The target is a bacterial holo-[acyl-carrier-protein] synthase.

Target sequence, whose residues carry no prefix: MIIGTGIDLVDIPRFERTLERTPRLLQRLFAPSERTLRLASLAARYAAKEALIKALGGSDGVHWTEIEIASEPSGRPVFVLSGSTAAVVAERGITSLHLSMSHDAGLATAFVVAEGAPL

Starting antibody Fv, with heavy (H:) and light (L:) chains each numbered sequentially: VH: QVQLVQSGAEVKKPGASVKVSCKASGYTFTDYFMNWVRQAPRQGLEWMGMIYAGSGVTRYAQKFKDRVTMTRDTSTSTVYMELSSLRSEDTAVYYCARDLQTTSPNAMDYWGQGTLVTVSS VL: DIVMTQTPLSLSVTPGQPASISCRSSESSLYSSRSFYLYWYLHKPGQPPQLLIYLLSRRYSGVPDRFSGSGSGTDFTLKISRVEAEDVGVYYCMQATYTSATFGGGTKVEIK

Predicted starting complex, target first:
């Protein structure tokens, strides 16, 4: 059963300016291993994390640095969650998260589907 | 430095309940899930469920969901697993195991020493 | 519920020779996330289980590089490039969701 969906679209140049203007935002949004990625990759991950929050129906108990985006050998993106964010997902009865990401023409986008059984 | 120390072996009669404790040290207890895994004689490992120490959220394997209760006490950094309506098939070594913080679901990096529960008449 | 089937049930290996353990999930996942949440544990006699591989192919800290995990869909493999005496024990695969986990039946590895 679909528990929720989320989509987000990020303007990459605007995202860059936001990172430049806001001290420590990079550290608040991204795990240490993510912080050296190219701008387009950071924007896509930002979109993915926003889309996840939308699929969860809100940000209560969600910490952005607890959301990692990893790649399968095929190149397909997957979420790796930890801490209170993983607890929120478990509390909602979500058994699977599906993620698709793309960037082109100065935009990054992500789409998330959450599956499971509501409690 | 991470340590999970479990309560001692127990002998129970069929129909009774058992409550096994797992005291954690060497890390921030409330940031991690704790899993319970058992092994019956001549059997493989069997996942029973998990609890997030921060909020107390639980998830149980379907096989145990009607008989198992997991709780925690943040003041003592201890999780508990209670299994009710015991049967001889519940004779096993019961392990607590901490979730690896960088993964969910269920990579278990540190394990307790195990607790033997024997169910006999 | 997912059933994880391991083959072989046991291996007897000459030291220095390779070993390969297979694990198959009963549920074909078109969802890539389930294939990614695959783990390998070693249960040595007299010790608690220990984590070897997490998230399909990532080696846990301190695990020698002779251990490697791979797979996709429903078929997964743990390879040991050169088996050593310390590798004796029962190996378990485990597949997980955000709310559950299932172990395979185990594969006993012995030294000849």
């Amino acid at each position: 059963m679909i528990i929720g969906t989320g989509i987000d679209l990020v303007d990459i140049p605007r995202f860059e300016r936001t990172l430049e203007r806001t001290p420590r935002l990079l550290q608040r949004l991204f795990a240490p291993s993510e912080r050296t990625l190219r701008l387009a990759s950071l924007a896509a991950r930002y979109a993915a994390k926003e889309a996840l929050i939308k699929a969860l129906g809100g940000s209560d108990g969600v910490h952005w640095t607890e959301i990692e985006i990893a790649s399968e050998p095929s190149g397909r993106p997957v979420f790796v969650l930890s801490g209170s964010t993983a607890a929120v997902v478990a509390e909602r009865g979500i058994t699977s998260l599906h993620l698709s990401m793309s960037h082109d023409a100065g935009l990054a986008t992500a789409f998330v589907v959450a599956e499971g059984a509501p409690l | 430095q991470v340590q999970l120390v479990q309560s001692g072996a127990e002998v129970k009669k069929p129909g009774a309940s058992v409550k096994v404790s797992c005291k954690a040290s060497g890390y921030t207890f409330t940031d991690y899930f704790m899993n319970w895994v058992r092994q019956a004689p001549r059997q493989g490992l069997e996942w029973m469920g998990m609890i997030y120490a921060g909020s107390g959220v639980t998830r149980y394997a379907q096989k145990f969901k009607d008989r198992v209760t997991m709780t925690r006490d943040t003041s003592t950094s201890t999780v508990y697993m209670e299994l009710s309506s015991l049967r001889s098939e519940d004779t096993a070594v019961y392990y607590c195991a901490r979730d690896l913080q960088t993964t969910s679901p269920n990579a278990m990096d540190y394990w307790g020493q195990g607790t033997l529960v024997t169910v006999s008449s | 519920d997912i059933v994880m089937t391991q083959t072989p049930l046991s291996l007897s290996v000459t030291p220095g020779q390779p070993a390969s353990i297979s694990c198959r999930s009963s549920e074909s996942s078109l969802y890539s996330s389930r294939s990614f949440y695959l783990y390998w544990y070693l249960h040595k006699p007299g010790q608690p289980p220990q984590l070897l591989i997490y998230l399909l192919s990532r080696r846990y800290s301190g695990v020698p590089d002779r251990f490697s995990g791979s797979g996709s869909g429903t078929d997964f493999t743990l390879k040991i490039s050169r088996v050593e005496a310390e590798d004796v024990g029962v190996y378990y695969c485990m597949q997980a969701t955000y709310t559950s986990a299932t172990f395979g039946g185990g594969t006993k590895v012995e030294i000849k």

All structures and outcomes here are computed, so they describe how good an interface looks in prediction, and none has been checked by experiment.

## Step 1: L:F36N

What happens when L:F36N puts a small amide in place of a ring in CDR-L1? The variant underperforms the starting design in silico by a wide margin. L:F36 lies against A70, E72 and V78 on the target's strands, whereas with asparagine the antibody cannot be placed reliably. There are no new contacts to interpret, but losing a nonpolar cover for this patch is a plausible cause. The starting design remains the reference, the best design so far and the basis for the next replacement.

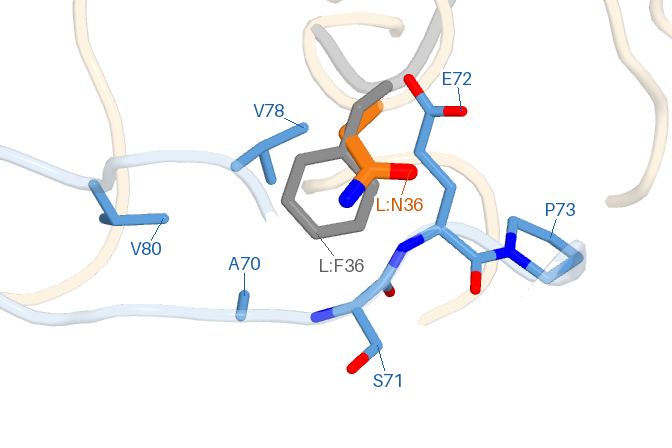
L:F36N near A70, E72 and V78, with the old side chain in gray, the new one in orange and target residues in blue. Here and below, any dashes link polar atoms that lie close in one sampled model; some don't hold up in repeat predictions, and the text doesn't count them.

## Step 2: L:Y98F

How does the design respond to L:Y98F, which removes a hydroxyl in CDR-L3? The replacement is computed to be favorable and enters the reference. Tyrosine sits among L81, V89, S96 and L97 and hydrogen-bonds to the backbone of F79. Phenylalanine gives up that bond, keeps the other neighbors and adds T95, with which it also forms a backbone-to-backbone hydrogen bond. Elsewhere, H:R59 stops leaning on E91. A plain ring may settle more comfortably into this largely hydrophobic site, letting the loop pair with the target's strand.

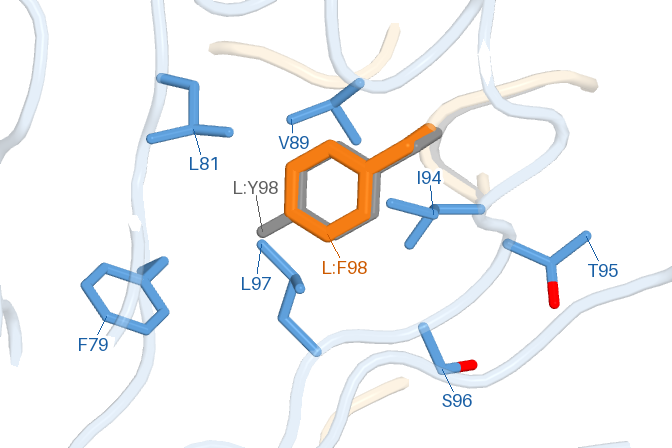
L:Y98F among F79, L81, V89, T95, S96 and L97.

## Step 3: L:F36L

What does L:F36L, a smaller but still nonpolar choice in CDR-L1, do? It comes out about level in silico and is not kept. Leucine holds on to E72 and V78 but no longer reaches A70. Meanwhile L:S35 gains a hydrogen bond to E72 and H:R59 rests against E91 again, which may offset the loss.

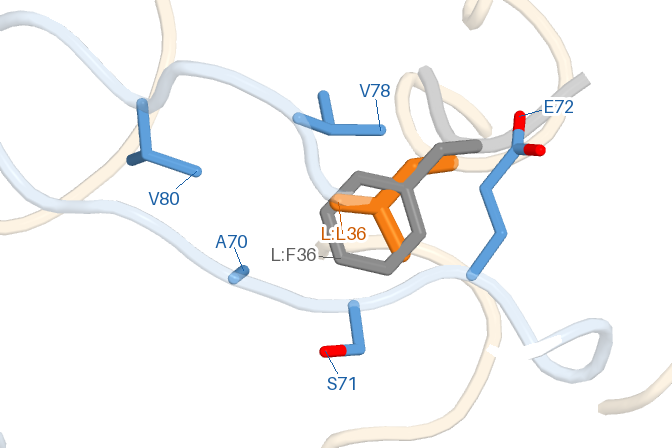
L:F36L beside A70, E72 and V78.

## Step 4: H:Y52W

How does a larger ring fare in CDR-H2, with H:Y52W? It underperforms the reference in silico and is dropped. Tyrosine lies over G83, S84 and A87, where a target loop runs into a helix, and hydrogen-bonds to the S84 backbone. Tryptophan retains G83 and A87 but loses S84 altogether. H:R59 also loses its packing against A90, although H:S55 finds a hydrogen bond to E91. These small target residues allow a close approach, and the bulkier indole probably fits them less snugly.

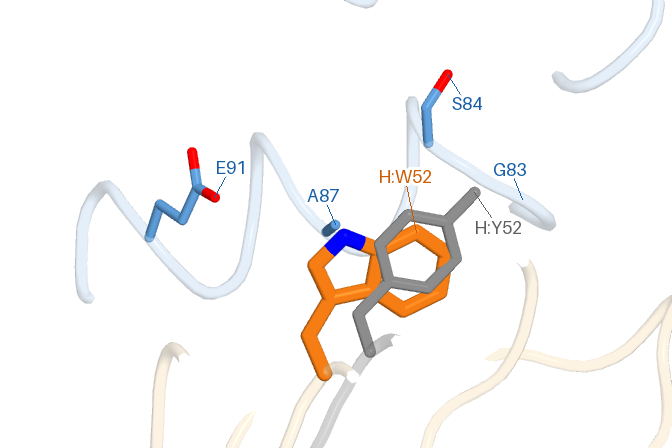
H:Y52W with G83, S84, A87 and E91.

## Step 5: H:A107S

What comes of adding a hydroxyl in CDR-H3 through H:A107S? This variant outperforms the reference in silico and takes its place. Neither alanine nor serine makes a lasting contact with the target, and the only contact change is that H:S104 no longer nestles against L81. The contacts do not explain the gain, though an effect on the loop's shape is possible.

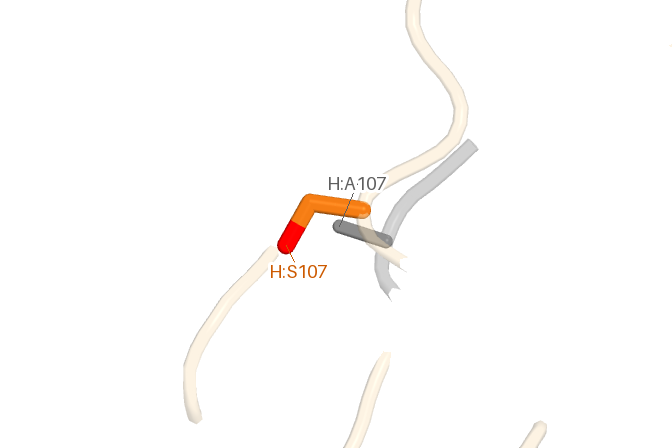
H:A107S, with no target residue near enough to draw.

## Step 6: H:M108K

And what of H:M108K, which brings a charge to the next position in CDR-H3? It is computed to be favorable, and joins L:Y98F and H:A107S in the reference. Lysine, like the methionine before it, has no steady partner on the target, while the backbone of H:Q101 loses its hydrogen bond to S82. Again the contacts offer no explanation, so any benefit is presumably indirect.

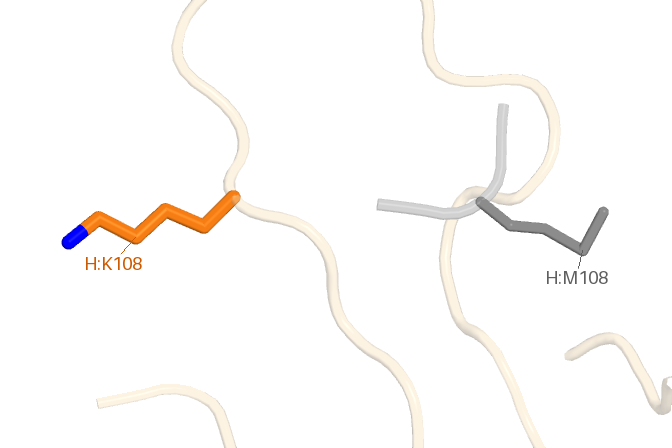
H:M108K, with the old binder laid onto the new pose and no target residue close enough to show.

## Step 7: H:Y52F

What changes when H:Y52F takes the hydroxyl off the CDR-H2 ring? The computed result is about even, so the reference keeps tyrosine. Phenylalanine still covers G83, S84 and A87 but cannot hydrogen-bond to the S84 backbone, and the bond from L:S33 to the L97 backbone also goes. Both phenylalanine and tryptophan lack the S84 bond, yet only tryptophan underperforms. That suggests the fit of the ring matters more than the hydroxyl.

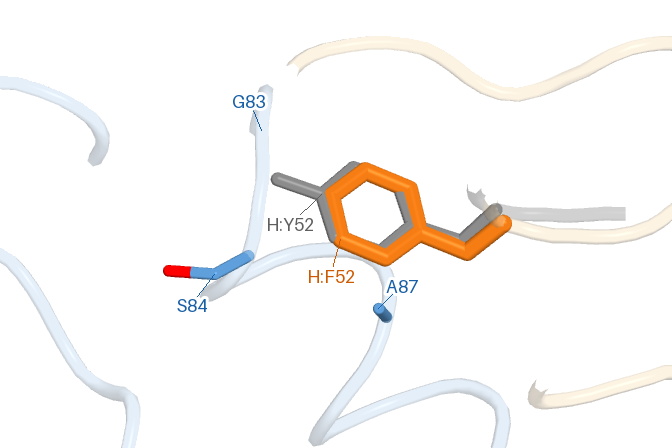
H:Y52F against G83, S84 and A87.

## Step 8: L:F36L on the current reference

How does L:F36L fare now that CDR-H3 has changed? This time it is computed to be unfavorable, and phenylalanine stays. Leucine keeps only V78, letting go of A70 and E72. L:Y37 picks up contact with V78, but the hydrogen bonds from L:S33 to L97 and from L:F98 to T95 disappear. The compensating contacts of step 3 do not appear, so leucine looks like a marginal substitute whose cost depends on the rest of the antibody.

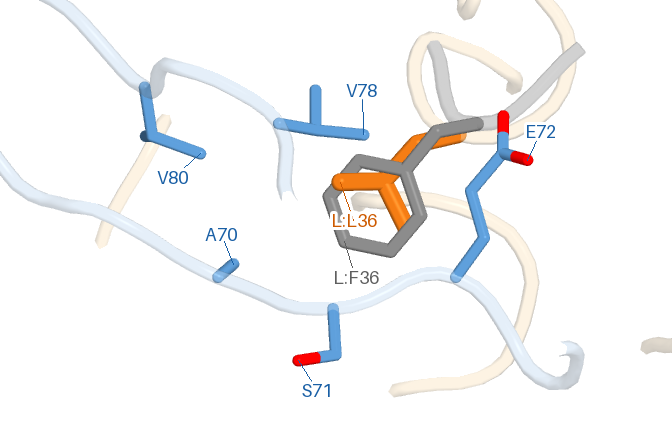
L:F36L with A70, E72, V78 and V80.

## Step 9: L:S32W

What is the effect of L:S32W, a big increase in size within CDR-L1? It is roughly neutral in silico and is not carried forward. Serine bonds to R76 through its own backbone, whereas tryptophan finds no stable contact, and the bond between L:S33 and L97 lapses too. Those bonds seem dispensable here, and the extra bulk adds no packing against the target.

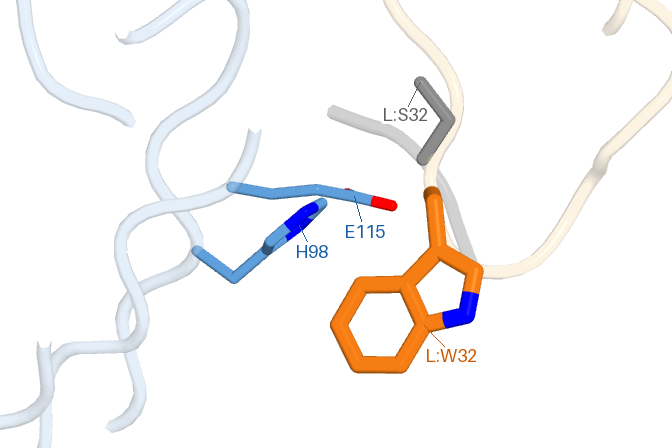
L:S32W in the vicinity of H98 and E115.

## Step 10: L:F36Y

Where does L:F36Y, which adds a hydroxyl to the CDR-L1 ring, leave the design? It about matches the reference in silico, so the reference is unchanged. Tyrosine covers A70, E72 and V78 just as phenylalanine does. Elsewhere L:S33 gains contact with V78, and L:F98 loses its packing against T95. The shared ring appears to do the work, with no evident help from the hydroxyl.

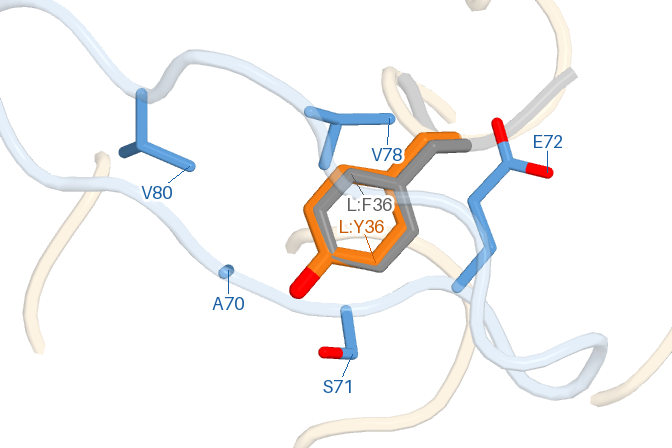
L:F36Y over A70, E72 and V78.

## Step 11: L:L55V

What follows from shortening a CDR-L2 side chain with L:L55V? The replacement is computed to be strongly unfavorable and is discarded. Leucine only grazes V80, and valine makes no consistent contact. The wider changes are more telling: L:F98 and L:T99 both lose hold of T95, backbone hydrogen bond included. New contact between L:F36 and V80 and a salt bridge from L:R58 to E68 do not make up the difference. Leucine may support the seating of the light chain in a way the shorter, beta-branched valine cannot.

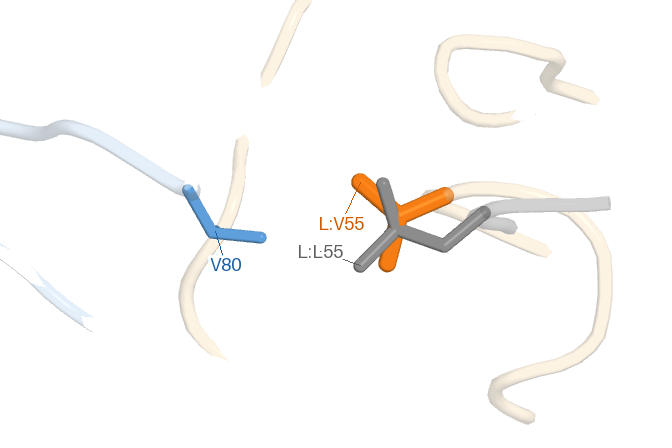
L:L55V next to V80.

## Step 12: H:F33N

How does CDR-H1 take H:F33N, an exchange of ring for amide? The variant underperforms badly in silico, and the reference stands. Phenylalanine rests on A86 and A87 in the target's helix, while asparagine merely brushes A87 and A90. H:Y52 also leaves G83 and S84 for E91, H:S55 bonds to E91, and H:R59 meets L119. Alanine side chains offer an amide nothing to bond with, so a ring probably suits them better and may also keep H:Y52 in place.

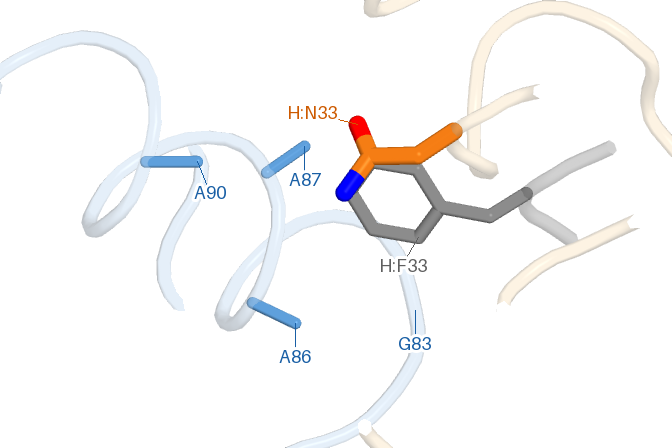
H:F33N facing G83, A86, A87 and A90.

## Step 13: L:Y31Q

What about L:Y31Q, a ring-for-amide exchange in CDR-L1? It makes little computed difference and is not adopted. Tyrosine's link to H98 is a hydrogen bond from its backbone, and glutamine has no persistent contact. With the rest of the interface undisturbed, neither that bond nor this ring seems to contribute much.

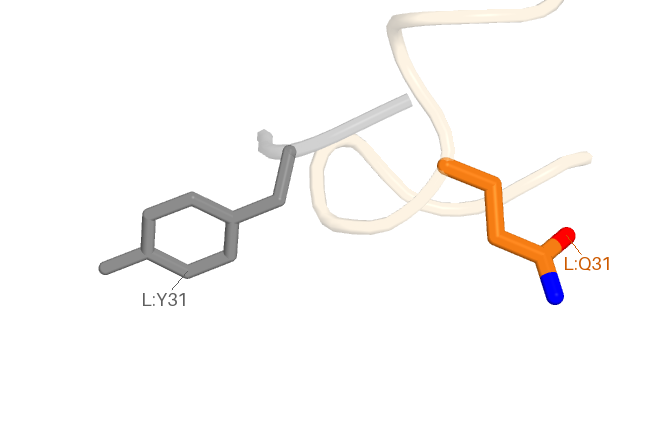
L:Y31Q, with the old binder overlaid on the new pose and no target residue within drawing range.

## Step 14: L:Y37M

What happens when L:Y37M puts a flexible, nonpolar side chain in CDR-L1? In silico it falls far below the reference, which keeps tyrosine. L:Y37 hydrogen-bonds to the backbone of F79, whereas methionine forms no lasting contact. L:F98 loses its backbone bond to T95 and L:T99 parts from the same residue, although L:S35 gains a bond to E72 and L:F36 reaches V80. Tyrosine may hold the light chain in register with the strands, but this replacement cannot separate the role of the hydroxyl from that of the ring.

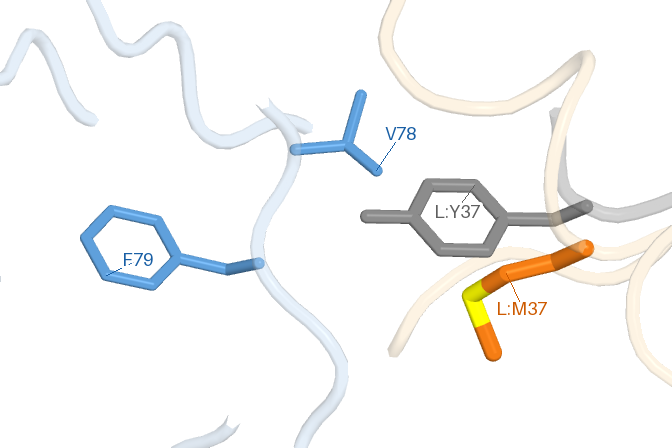
L:Y37M alongside V78 and F79.

## Step 15: L:F36N on the current reference

How does L:F36N behave with the accumulated replacements around it? It is again computed to be highly unfavorable and is set aside. This time there is a pose to inspect, and asparagine keeps none of the ring's contacts with A70, E72 and V78. L:S33 loses its bond to L97, while L:R58 gains one to the S71 backbone. Together with leucine and tyrosine, this points to a need for a broad nonpolar face, best supplied by a ring.

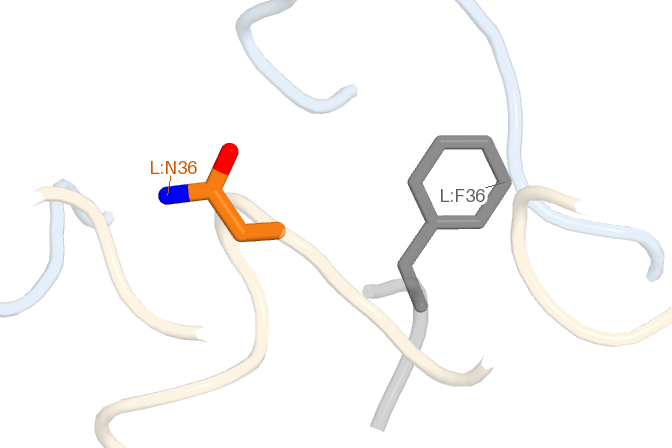
L:F36N, with the old binder superimposed on the new pose and no target residue near enough to appear.

## Step 16: H:R59A

What does trimming a long, charged CDR-H2 side chain with H:R59A do? The computed outcome is essentially unchanged, and arginine stays in the reference. Arginine touches A90 and hydrogen-bonds to the backbones of A90 and E91, and alanine does none of this. Such bonds may barely repay the cost of taking a flexible, charged group out of water and holding it still.

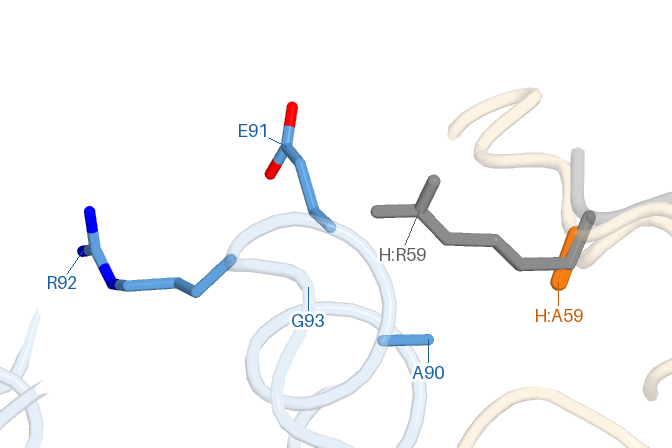
H:R59A near A90, E91, R92 and G93.

## Step 17: L:R34Y

How does L:R34Y, which trades a charge for a ring in CDR-L1, turn out? It underperforms in silico and is not retained. Arginine hydrogen-bonds to T95 and S96. Tyrosine bonds to S96 and lies against it but loses T95, and L:F98 loses its packing there too. That packing also disappears at no clear cost in step 10, so arginine's own bond to T95, or its charge, is the likelier explanation.

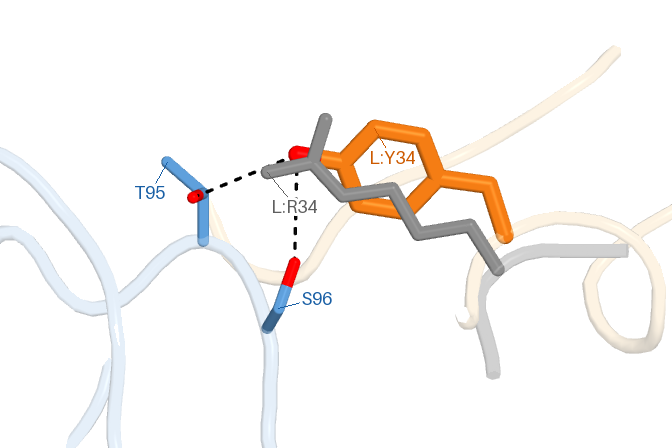
L:R34Y beside T95 and S96.

## What the predictions favor

The best design carries L:Y98F, H:A107S and H:M108K. It far outperforms the starting design in silico, and its interface is predicted with confidence.

Its sequence: VH: QVQLVQSGAEVKKPGASVKVSCKASGYTFTDYFMNWVRQAPRQGLEWMGMIYAGSGVTRYAQKFKDRVTMTRDTSTSTVYMELSSLRSEDTAVYYCARDLQTTSPNSKDYWGQGTLVTVSS VL: DIVMTQTPLSLSVTPGQPASISCRSSESSLYSSRSFYLYWYLHKPGQPPQLLIYLLSRRYSGVPDRFSGSGSGTDFTLKISRVEAEDVGVYYCMQATFTSATFGGGTKVEIK

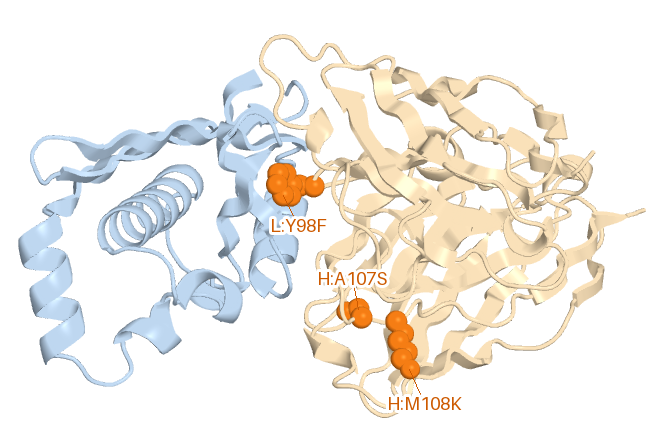
The final complex, with the target in pale blue, the binder in pale orange and side chains that differ from the start as orange spheres.

The predictions favor aromatic rings on the target's small and nonpolar residues. That means phenylalanine at L:98 against L81, V89 and L97, and phenylalanine or tyrosine at L:36 over A70, E72 and V78. Along the helix, it means phenylalanine at H:33 and tyrosine or phenylalanine at H:52.

Among polar contacts, they favor L:Y37 at the F79 backbone and L:R34 at T95 and S96. The backbone pairing of L:F98 with T95 also looks worth protecting, since its loss accompanies several unfavorable replacements. Leucine at L:55, serine at H:107 and lysine at H:108 are preferred despite little or no direct contact, while L:31, L:32 and H:59 tolerate the replacements tried.

For predicted binding, the things to avoid are a small amide at L:36 or H:33, valine at L:55 and methionine at L:37, and, less severely, leucine at L:36, tryptophan at H:52 and tyrosine at L:34.